Scientist: The target is a DRBM domain-containing protein from Mycenaceae.

Target sequence: MASSVTRMNNYLQSKGQAHLLSWSESSSGPSNQIAWTIQCKVDGDVLGTGVADTKASAREAAASQALQTLGL

Starting nanobody, numbered sequentially: QVQLVESGGGLVQAGGSLRLSCAASGRTYRINEMGWFRQAPGKEREFVAAIRWIDGNTYYADSVKGRFTISRDNAKNTVYLQMNSLKPEDTAVYYCAAPEGHIDIRDSEAKNYWGQGTQVTVSS

Modelled complex:
């Protein structure tokens, strides 16, 4: 099963809109307890937000929420 | 935030064919299904056909099944309705529609975006 990030890319590619996909990233907390917050955006429209202790996990969570927002 | 523009309507003799187009613009990544409804004078608007973007599944009203074919062009965010073997009872204004989100286009709770409609007239 493809990752949620891959599924977001594939969906947008199917509509000719992959170039509109972007991500915001921020972190908080002390260096030994970093929390990453990532937003999955399409043309500036925030579709999902993820929070995790790594960027990769936060990005996957954001993508998963974005898929859910789009009904996929 | 999504605009739908229909084209391709016109006058045709019974047994003829027409191809309708509906181009979507704006926040089209938010719509996963597009389709067609029609409304004849004095009648309620009725479902004709729809296509889901992600899997390409199609649905048709019984009255048009086998005669009409819905298709899509992903890169252009456009759907087409090929109407063959047209009958006078197909005469109507045809509207393009798309629900926001994952709700079925036919669901009474759907918040559909609508085009302004294109007239199809089938003469006998």
């Amino acid at each position: 099963m493809a990752s949620s990030v891959t599924r977001m890319n594939n969906y947008l590619q199917s509509k000719g809109q992959a170039h509109l996909l972007s991500w915001s990233e921020s972190s908080s907390g002390p260096s030994n307890q970093i929390a990453w917050t990532i937003q999955c955006k399409v043309d500036g429209d925030v579709l999902g937000t993820g929070v995790a202790d790594t960027k990769a996990s936060a990005r996957e969570a954001a993508a998963s929420q974005a898929l859910q927002t789009l009904g996929l | 935030q999504v605009q739908l523009v229909e084209s391709g309507g016109g006058l045709v003799q019974a047994g003829g064919s027409l191809r309708l187009s509906c181009a979507a613009s704006g926040r089209t990544y938010r719509i996963n299904e597009m389709g067609w409804f029609r409304q004849a004078p004095g009648k309620e608007r009725e479902f004709v056909a729809a296509i889901r973007w992600i899997d390409g599944n199609t649905y048709y009203a019984d009255s048009v099944k086998g005669r009409f074919t819905i298709s899509r062009d992903n890169a252009k965010n456009t759907v087409y309705l090929q109407m063959n073997s047209l009958k006078p009872e197909d005469t109507a204004v045809y509207y393009c529609a798309a629900p926001e989100g994952h709700i079925d286009i036919r669901d009474s709770e759907a918040k559909n975006y609508w085009g302004q409609g294109t007239q199809v007239t089938v003469s006998s």

Colleague: All structures here are modeled, so every binding effect is a prediction rather than a measurement.

Scientist: Does Y29->G/R30->I, in the binder's CDR1, improve predicted binding?

Colleague: No, it worsens it, so the starting design stays as the reference. An aromatic ring and a positive charge disappear, but neither design settles into a reliable pose, so contacts cannot explain the drop.

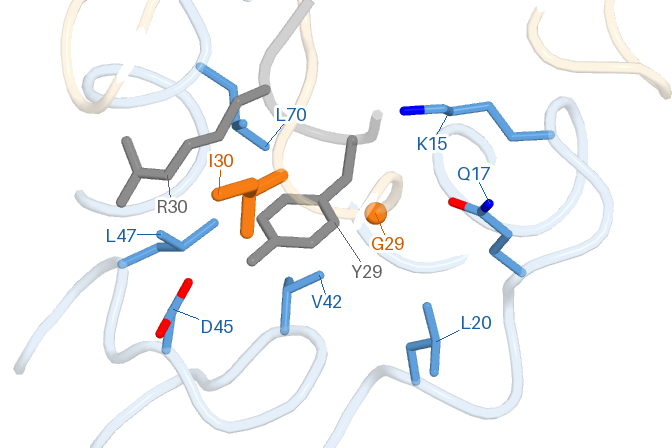
Y29->G/R30->I near target K15, V42 and D45, with old side chains gray, new ones orange and target residues blue. The close-ups each come from a single predicted structure, whose polar contacts are dashed; the text goes by what most predictions agree on, which may be fewer bonds.

Scientist: Is T28->G/R30->N predicted to be better, worse or the same?

Colleague: Worse. Glycine may loosen CDR1, and asparagine removes a charge, but the placement is still too uncertain to test either idea.

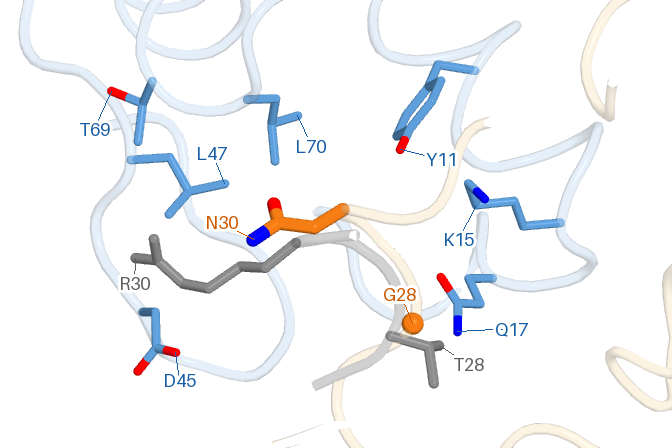
T28->G/R30->N with target K15, Q17 and D45.

Scientist: How should R30->F/N32->Q rank against the reference?

Colleague: About level in the predictions, so it is not kept. A ring replaces arginine and the amide at 32 grows by one carbon, without a clear binding mode emerging.

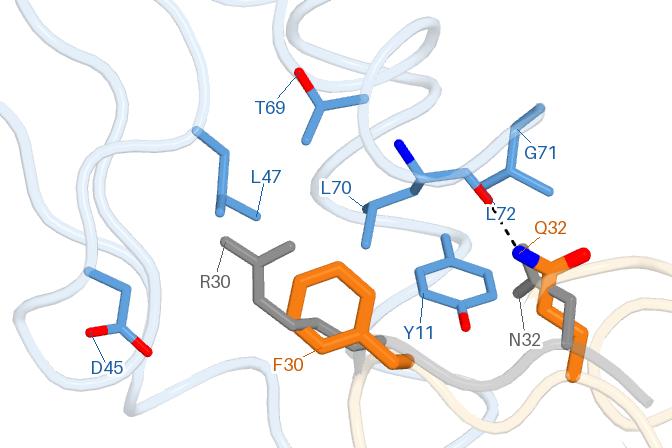
R30->F/N32->Q with target Y11, L47 and L70.

Scientist: Rate R27->S/R30->N for binding.

Colleague: Harmful, the model suggests. CDR1 trades two positive charges for short polar groups, and again there are no dependable contacts to interpret.

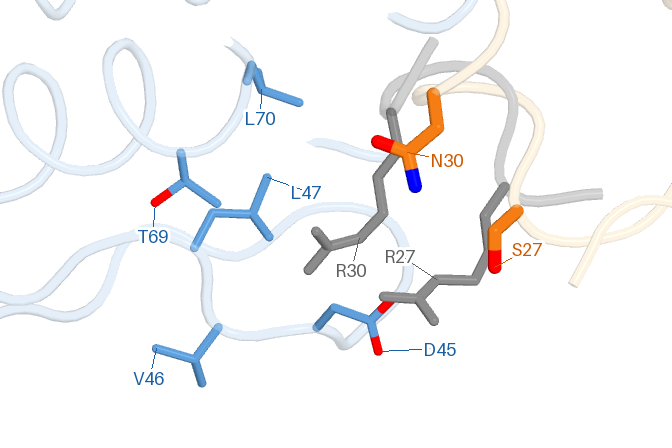
R27->S/R30->N with target D45, L47 and L70.

Scientist: Consider R27->K/N32->Q. Does it raise, lower or preserve predicted binding?

Colleague: It raises it, and this becomes the reference. A defined pose now appears. Binder K27 forms a salt bridge with D45 on a target strand. Binder Q32 hydrogen-bonds to the target's helical Y11 and the backbone of L70, and rests against Y11 and L72. Glutamine's extra reach may help, but it brought no gain alongside R30->F, so I cannot credit it alone.

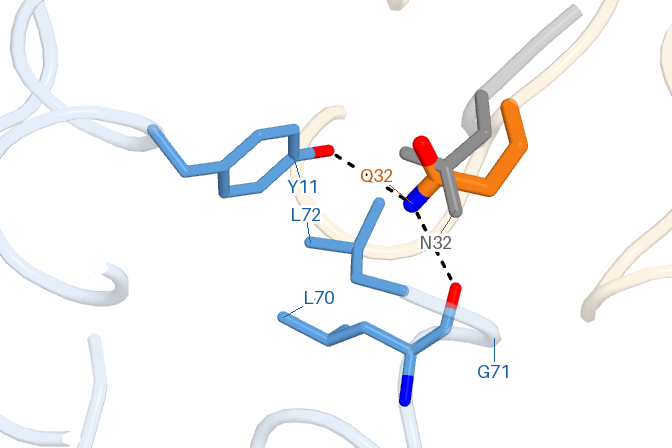
N32->Q with target Y11, L70 and L72.

Scientist: Does Y29->V/Q32->L make a better binder?

Colleague: No, a worse one by prediction. In the reference, binder Y29 lies against target V42, D45 and L47 and hydrogen-bonds to D45 and the V42 backbone. Valine is much shorter, and leucine cannot make Q32's side-chain hydrogen bonds. Either loss could explain why the pose becomes uncertain.

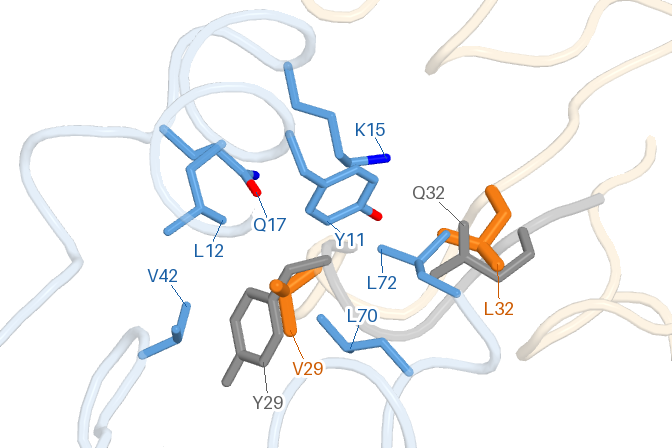
Y29->V/Q32->L with target Y11, V42 and L70.

Scientist: Is K27->T/T28->D better, worse or the same?

Colleague: Far worse in the model, with no trustworthy pose. Threonine cannot replace K27's salt bridge to target D45. Binder T28 hydrogen-bonds to target Q17 and, through its backbone, K15. Aspartate there adds negative charge to a loop that faces an acidic residue, which may compound the loss.

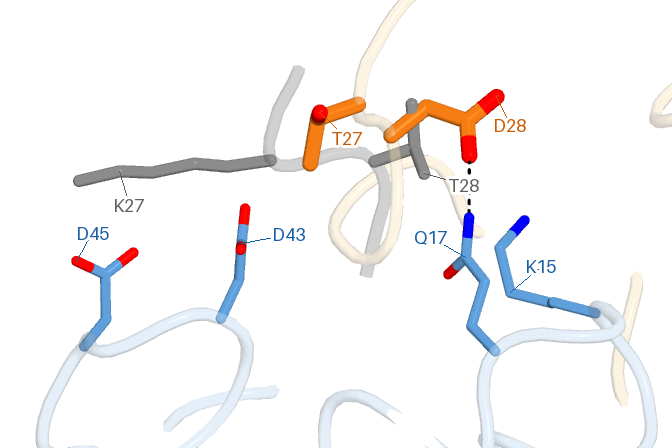
K27->T/T28->D with target K15, Q17 and D45.

Scientist: Where does G26->A/R30->L rank?

Colleague: Below the reference in predicted binding, and the pose is no longer clear. Binder R30 makes a second salt bridge to target D45, which leucine cannot form. G26 has no lasting target contact, though alanine could restrict the turn into CDR1.

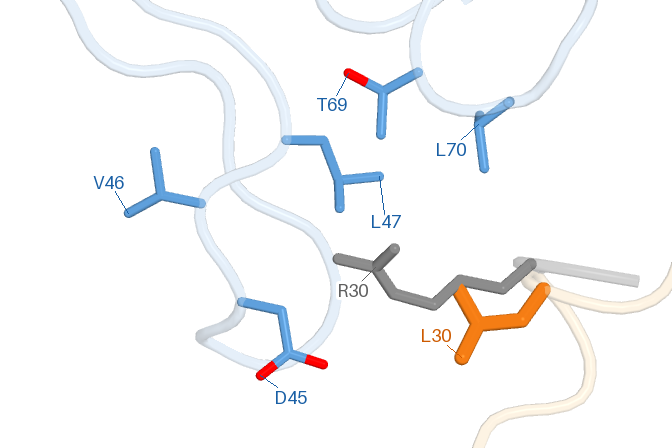
R30->L with target D45, L47 and L70.

Scientist: Rate K27->S/Y29->N.

Colleague: Very harmful, according to the prediction. The binder gives up both K27's salt bridge and the ring lying on target V42 and L47. Two small polar side chains probably offer too little charge or nonpolar surface to hold it in place.

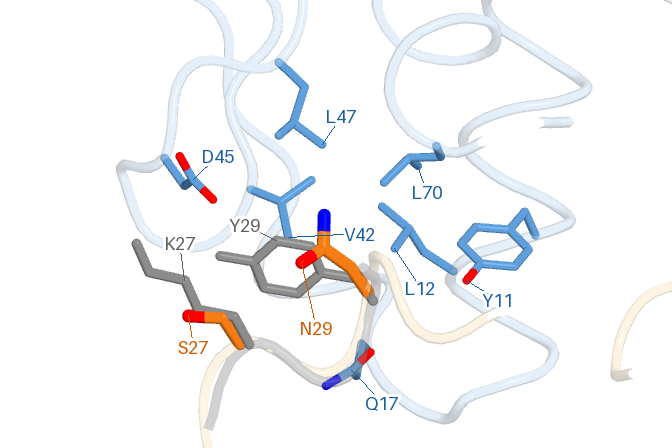
K27->S/Y29->N laid onto the reference pose, with target V42, D45 and L47.

Scientist: Consider Y29->F/I31->V. What happens to predicted binding?

Colleague: It rises, and both substitutions carry forward. Without the hydroxyl, binder F29 loses tyrosine's hydrogen bonds to target D45 and V42, but nestles among L12, V42, D43 and L47. Its backbone still bonds to Y11 and now also to Q17. A plain ring plausibly suits this largely nonpolar patch, although V31's share is unknown: it keeps isoleucine's backbone bond to target K15. Elsewhere, binder I54 gains contact with target L72, and framework N77 bonds to the K15 backbone.

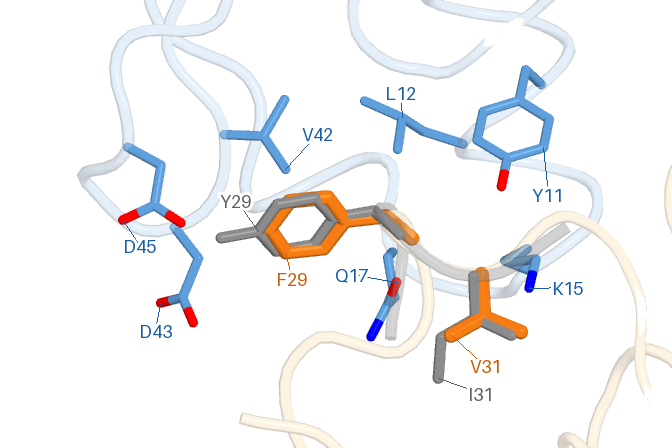
Y29->F/I31->V with target Y11, L12, K15 and V42.

Scientist: Does T28->K/W53->Q improve the binder?

Colleague: No, it is predicted to be much worse, with no settled pose. Lysine replaces the threonine bonded to target Q17 and puts a positive charge near target K15. In CDR2, glutamine removes the broad W53 ring resting against that same K15. Both could disturb the hold on this helix.

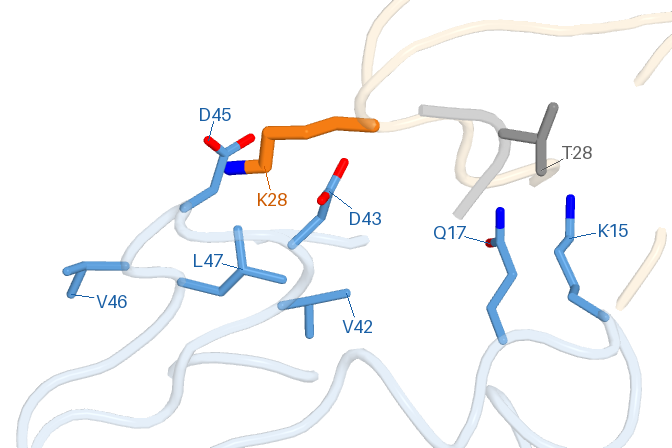
T28->K laid onto the reference pose, with target K15 and Q17.

Scientist: Is F29->W/R30->Y better, worse or the same?

Colleague: About the same in the model, so the reference stands. The larger W29 keeps target V42 and D43 and reaches L20, but loses L12, L47 and the backbone bond to Q17. Binder Y30 exchanges arginine's D45 salt bridge for packing against L47 and L70. Gains and losses may cancel.

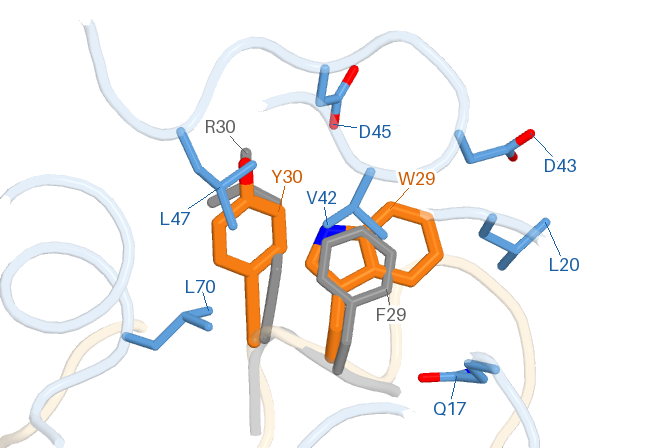
F29->W/R30->Y with target L20, V42, L47 and L70.

Scientist: How should F29->W/W53->F rank?

Colleague: Below the reference, by prediction. W29 shifts its contacts as before, while the smaller F53 no longer holds steadily against target K15. The binder also loses N77's bond to K15, K27's packing against D45 and Q32's against L70. This hints that W53 is useful, though the previous variant also differs at 30.

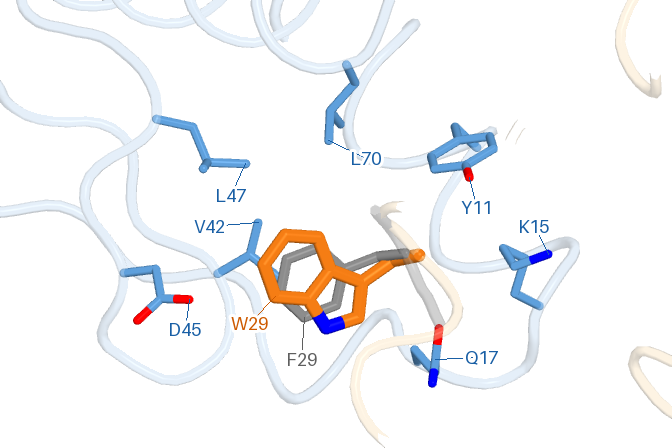
F29->W with target Y11, V42 and L47.

Scientist: Rate F29->Q/G101->E.

Colleague: Strongly harmful in the model, and the pose becomes unreliable. Glutamine puts a polar amide where the ring meets target L12, V42 and L47, probably a poor match. G101 in CDR3 has no regular target contact, but glutamate could alter that loop's shape.

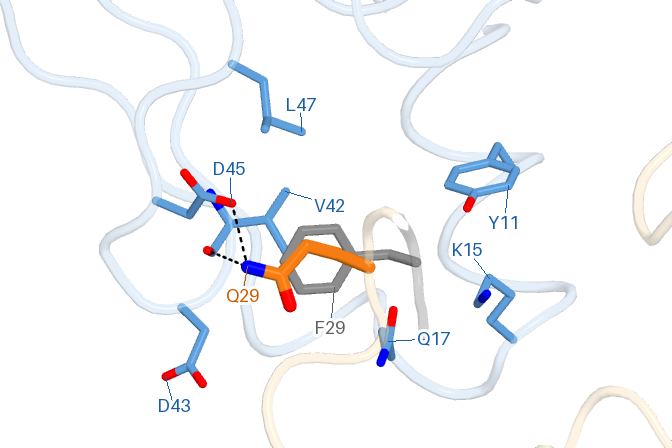
F29->Q with target V42, D43 and L47.

Scientist: Consider T28->N/Q32->I. Does predicted binding rise, fall or hold?

Colleague: It falls sharply, leaving no convincing pose. Asparagine may not reproduce T28's bond to target Q17, and isoleucine has no amide for target Y11 and the L70 backbone. Like the earlier leucine variant, this suggests that nonpolar bulk at 32 is not enough.

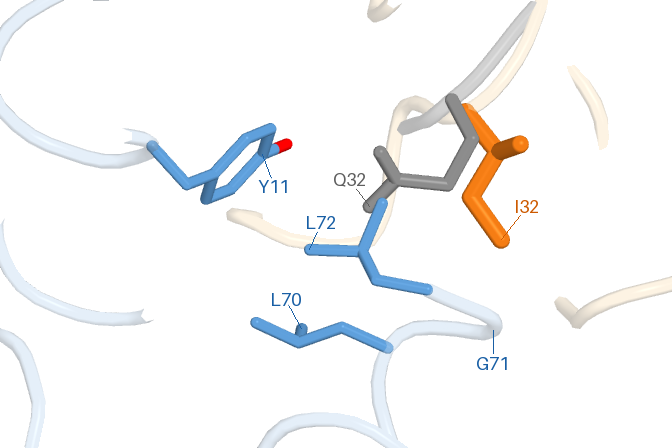
Q32->I laid onto the reference pose, with target Y11, L70 and L72.

Scientist: Does F29->Y/Q32->W make a better binder?

Colleague: No, a far worse one by prediction, with uncertain placement. Tyrosine at 29 supported a pose earlier, so I suspect tryptophan more. It may crowd target Y11, L70 and L72 while sacrificing glutamine's hydrogen bonds.

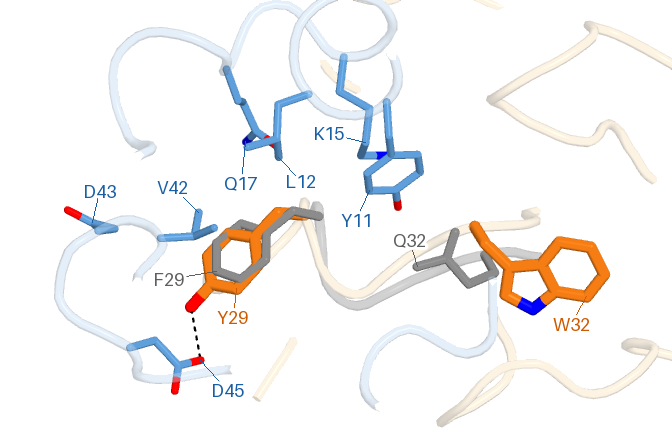
F29->Y/Q32->W with target Y11, L12 and V42.

Scientist: Is E100->I/H102->L, in CDR3, better, worse or the same?

Colleague: Better in the model, and it becomes the reference. Binder L102 sits against G71 in the target's terminal loop, as histidine did, and position 100 has no persistent contact before or after. Binder K27 gains a salt bridge to target D43 and a hydrogen bond to its backbone. Removing a negative charge or reshaping CDR3 might help, but the local contacts do not explain the gain.

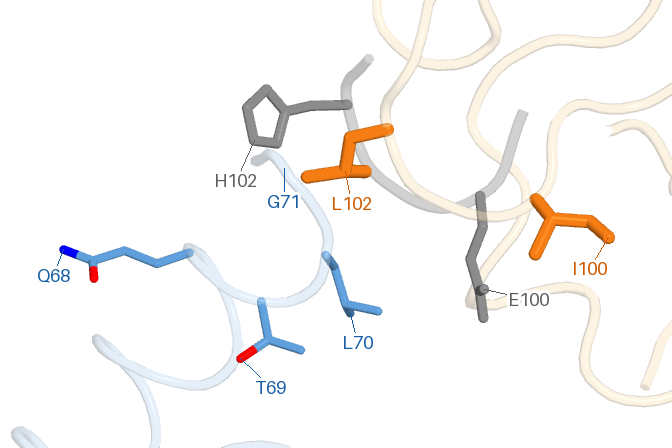
E100->I/H102->L with target L70 and G71.

Scientist: How should R30->Y/N112->L rank?

Colleague: Above the reference in predicted binding, so both are kept. Binder Y30 gives up the salt bridge but hydrogen-bonds to target D45 while its ring covers L47 and L70, serving polar and nonpolar neighbors at once. K27 loses its D43 bonds. Position 112 in CDR3 stays clear of steady contact, though an indirect effect is possible, and R30->Y only broke even when paired with F29->W.

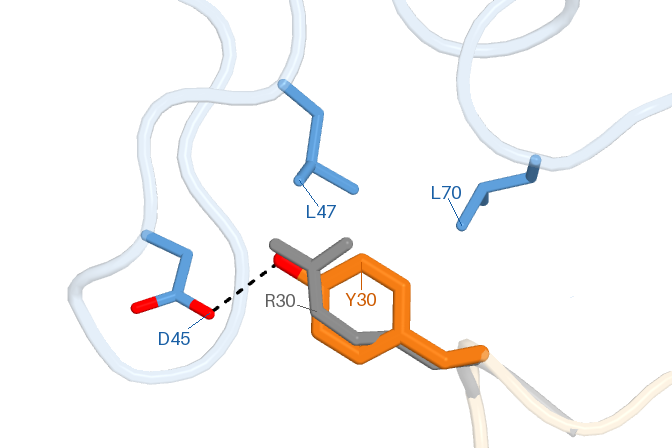
R30->Y with target D45, L47 and L70.

Scientist: Which design is best overall?

Colleague: That last one, carrying R27->K/Y29->F/R30->Y/I31->V/N32->Q/E100->I/H102->L/N112->L. It is predicted to bind far better than the start, with moderate confidence in the interface.

Final sequence: QVQLVESGGGLVQAGGSLRLSCAASGKTFYVQEMGWFRQAPGKEREFVAAIRWIDGNTYYADSVKGRFTISRDNAKNTVYLQMNSLKPEDTAVYYCAAPIGLIDIRDSEAKLYWGQGTQVTVSS

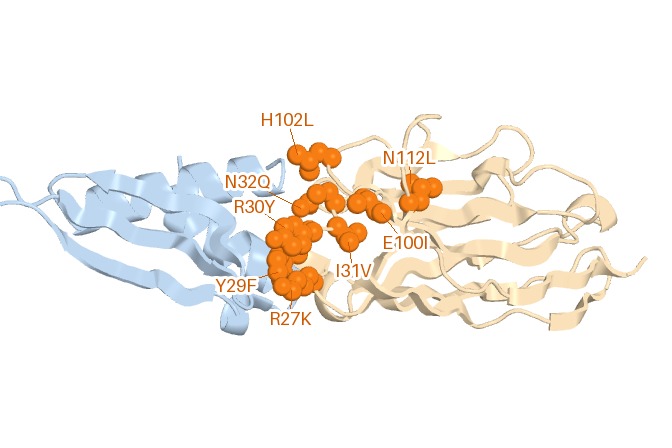
The whole final complex, with the target pale blue, the binder pale orange and side chains that differ from the start as orange spheres.

Scientist: What does this target want from a binder?

Colleague: The predictions favor an interface carried by CDR1. At its center is an aromatic ring at 29, with phenylalanine fitting among target L12, V42 and L47. Around it they favor lysine at 27 for target D45, threonine at 28 for Q17, tyrosine at 30 for D45, L47 and L70, and glutamine at 32 for Y11 and the L70 backbone. The binder's backbone at 28 and 31 holds target K15, helped by W53 and N77, while nonpolar I54 and L102 cover the target's C-terminal end.

They disfavor variants with a small or nonaromatic residue at 29, no positive charge at 27, a replacement for T28 or W53, or a hydrophobic side chain at 32. Since every step pairs two substitutions, each preference for a single position remains an inference.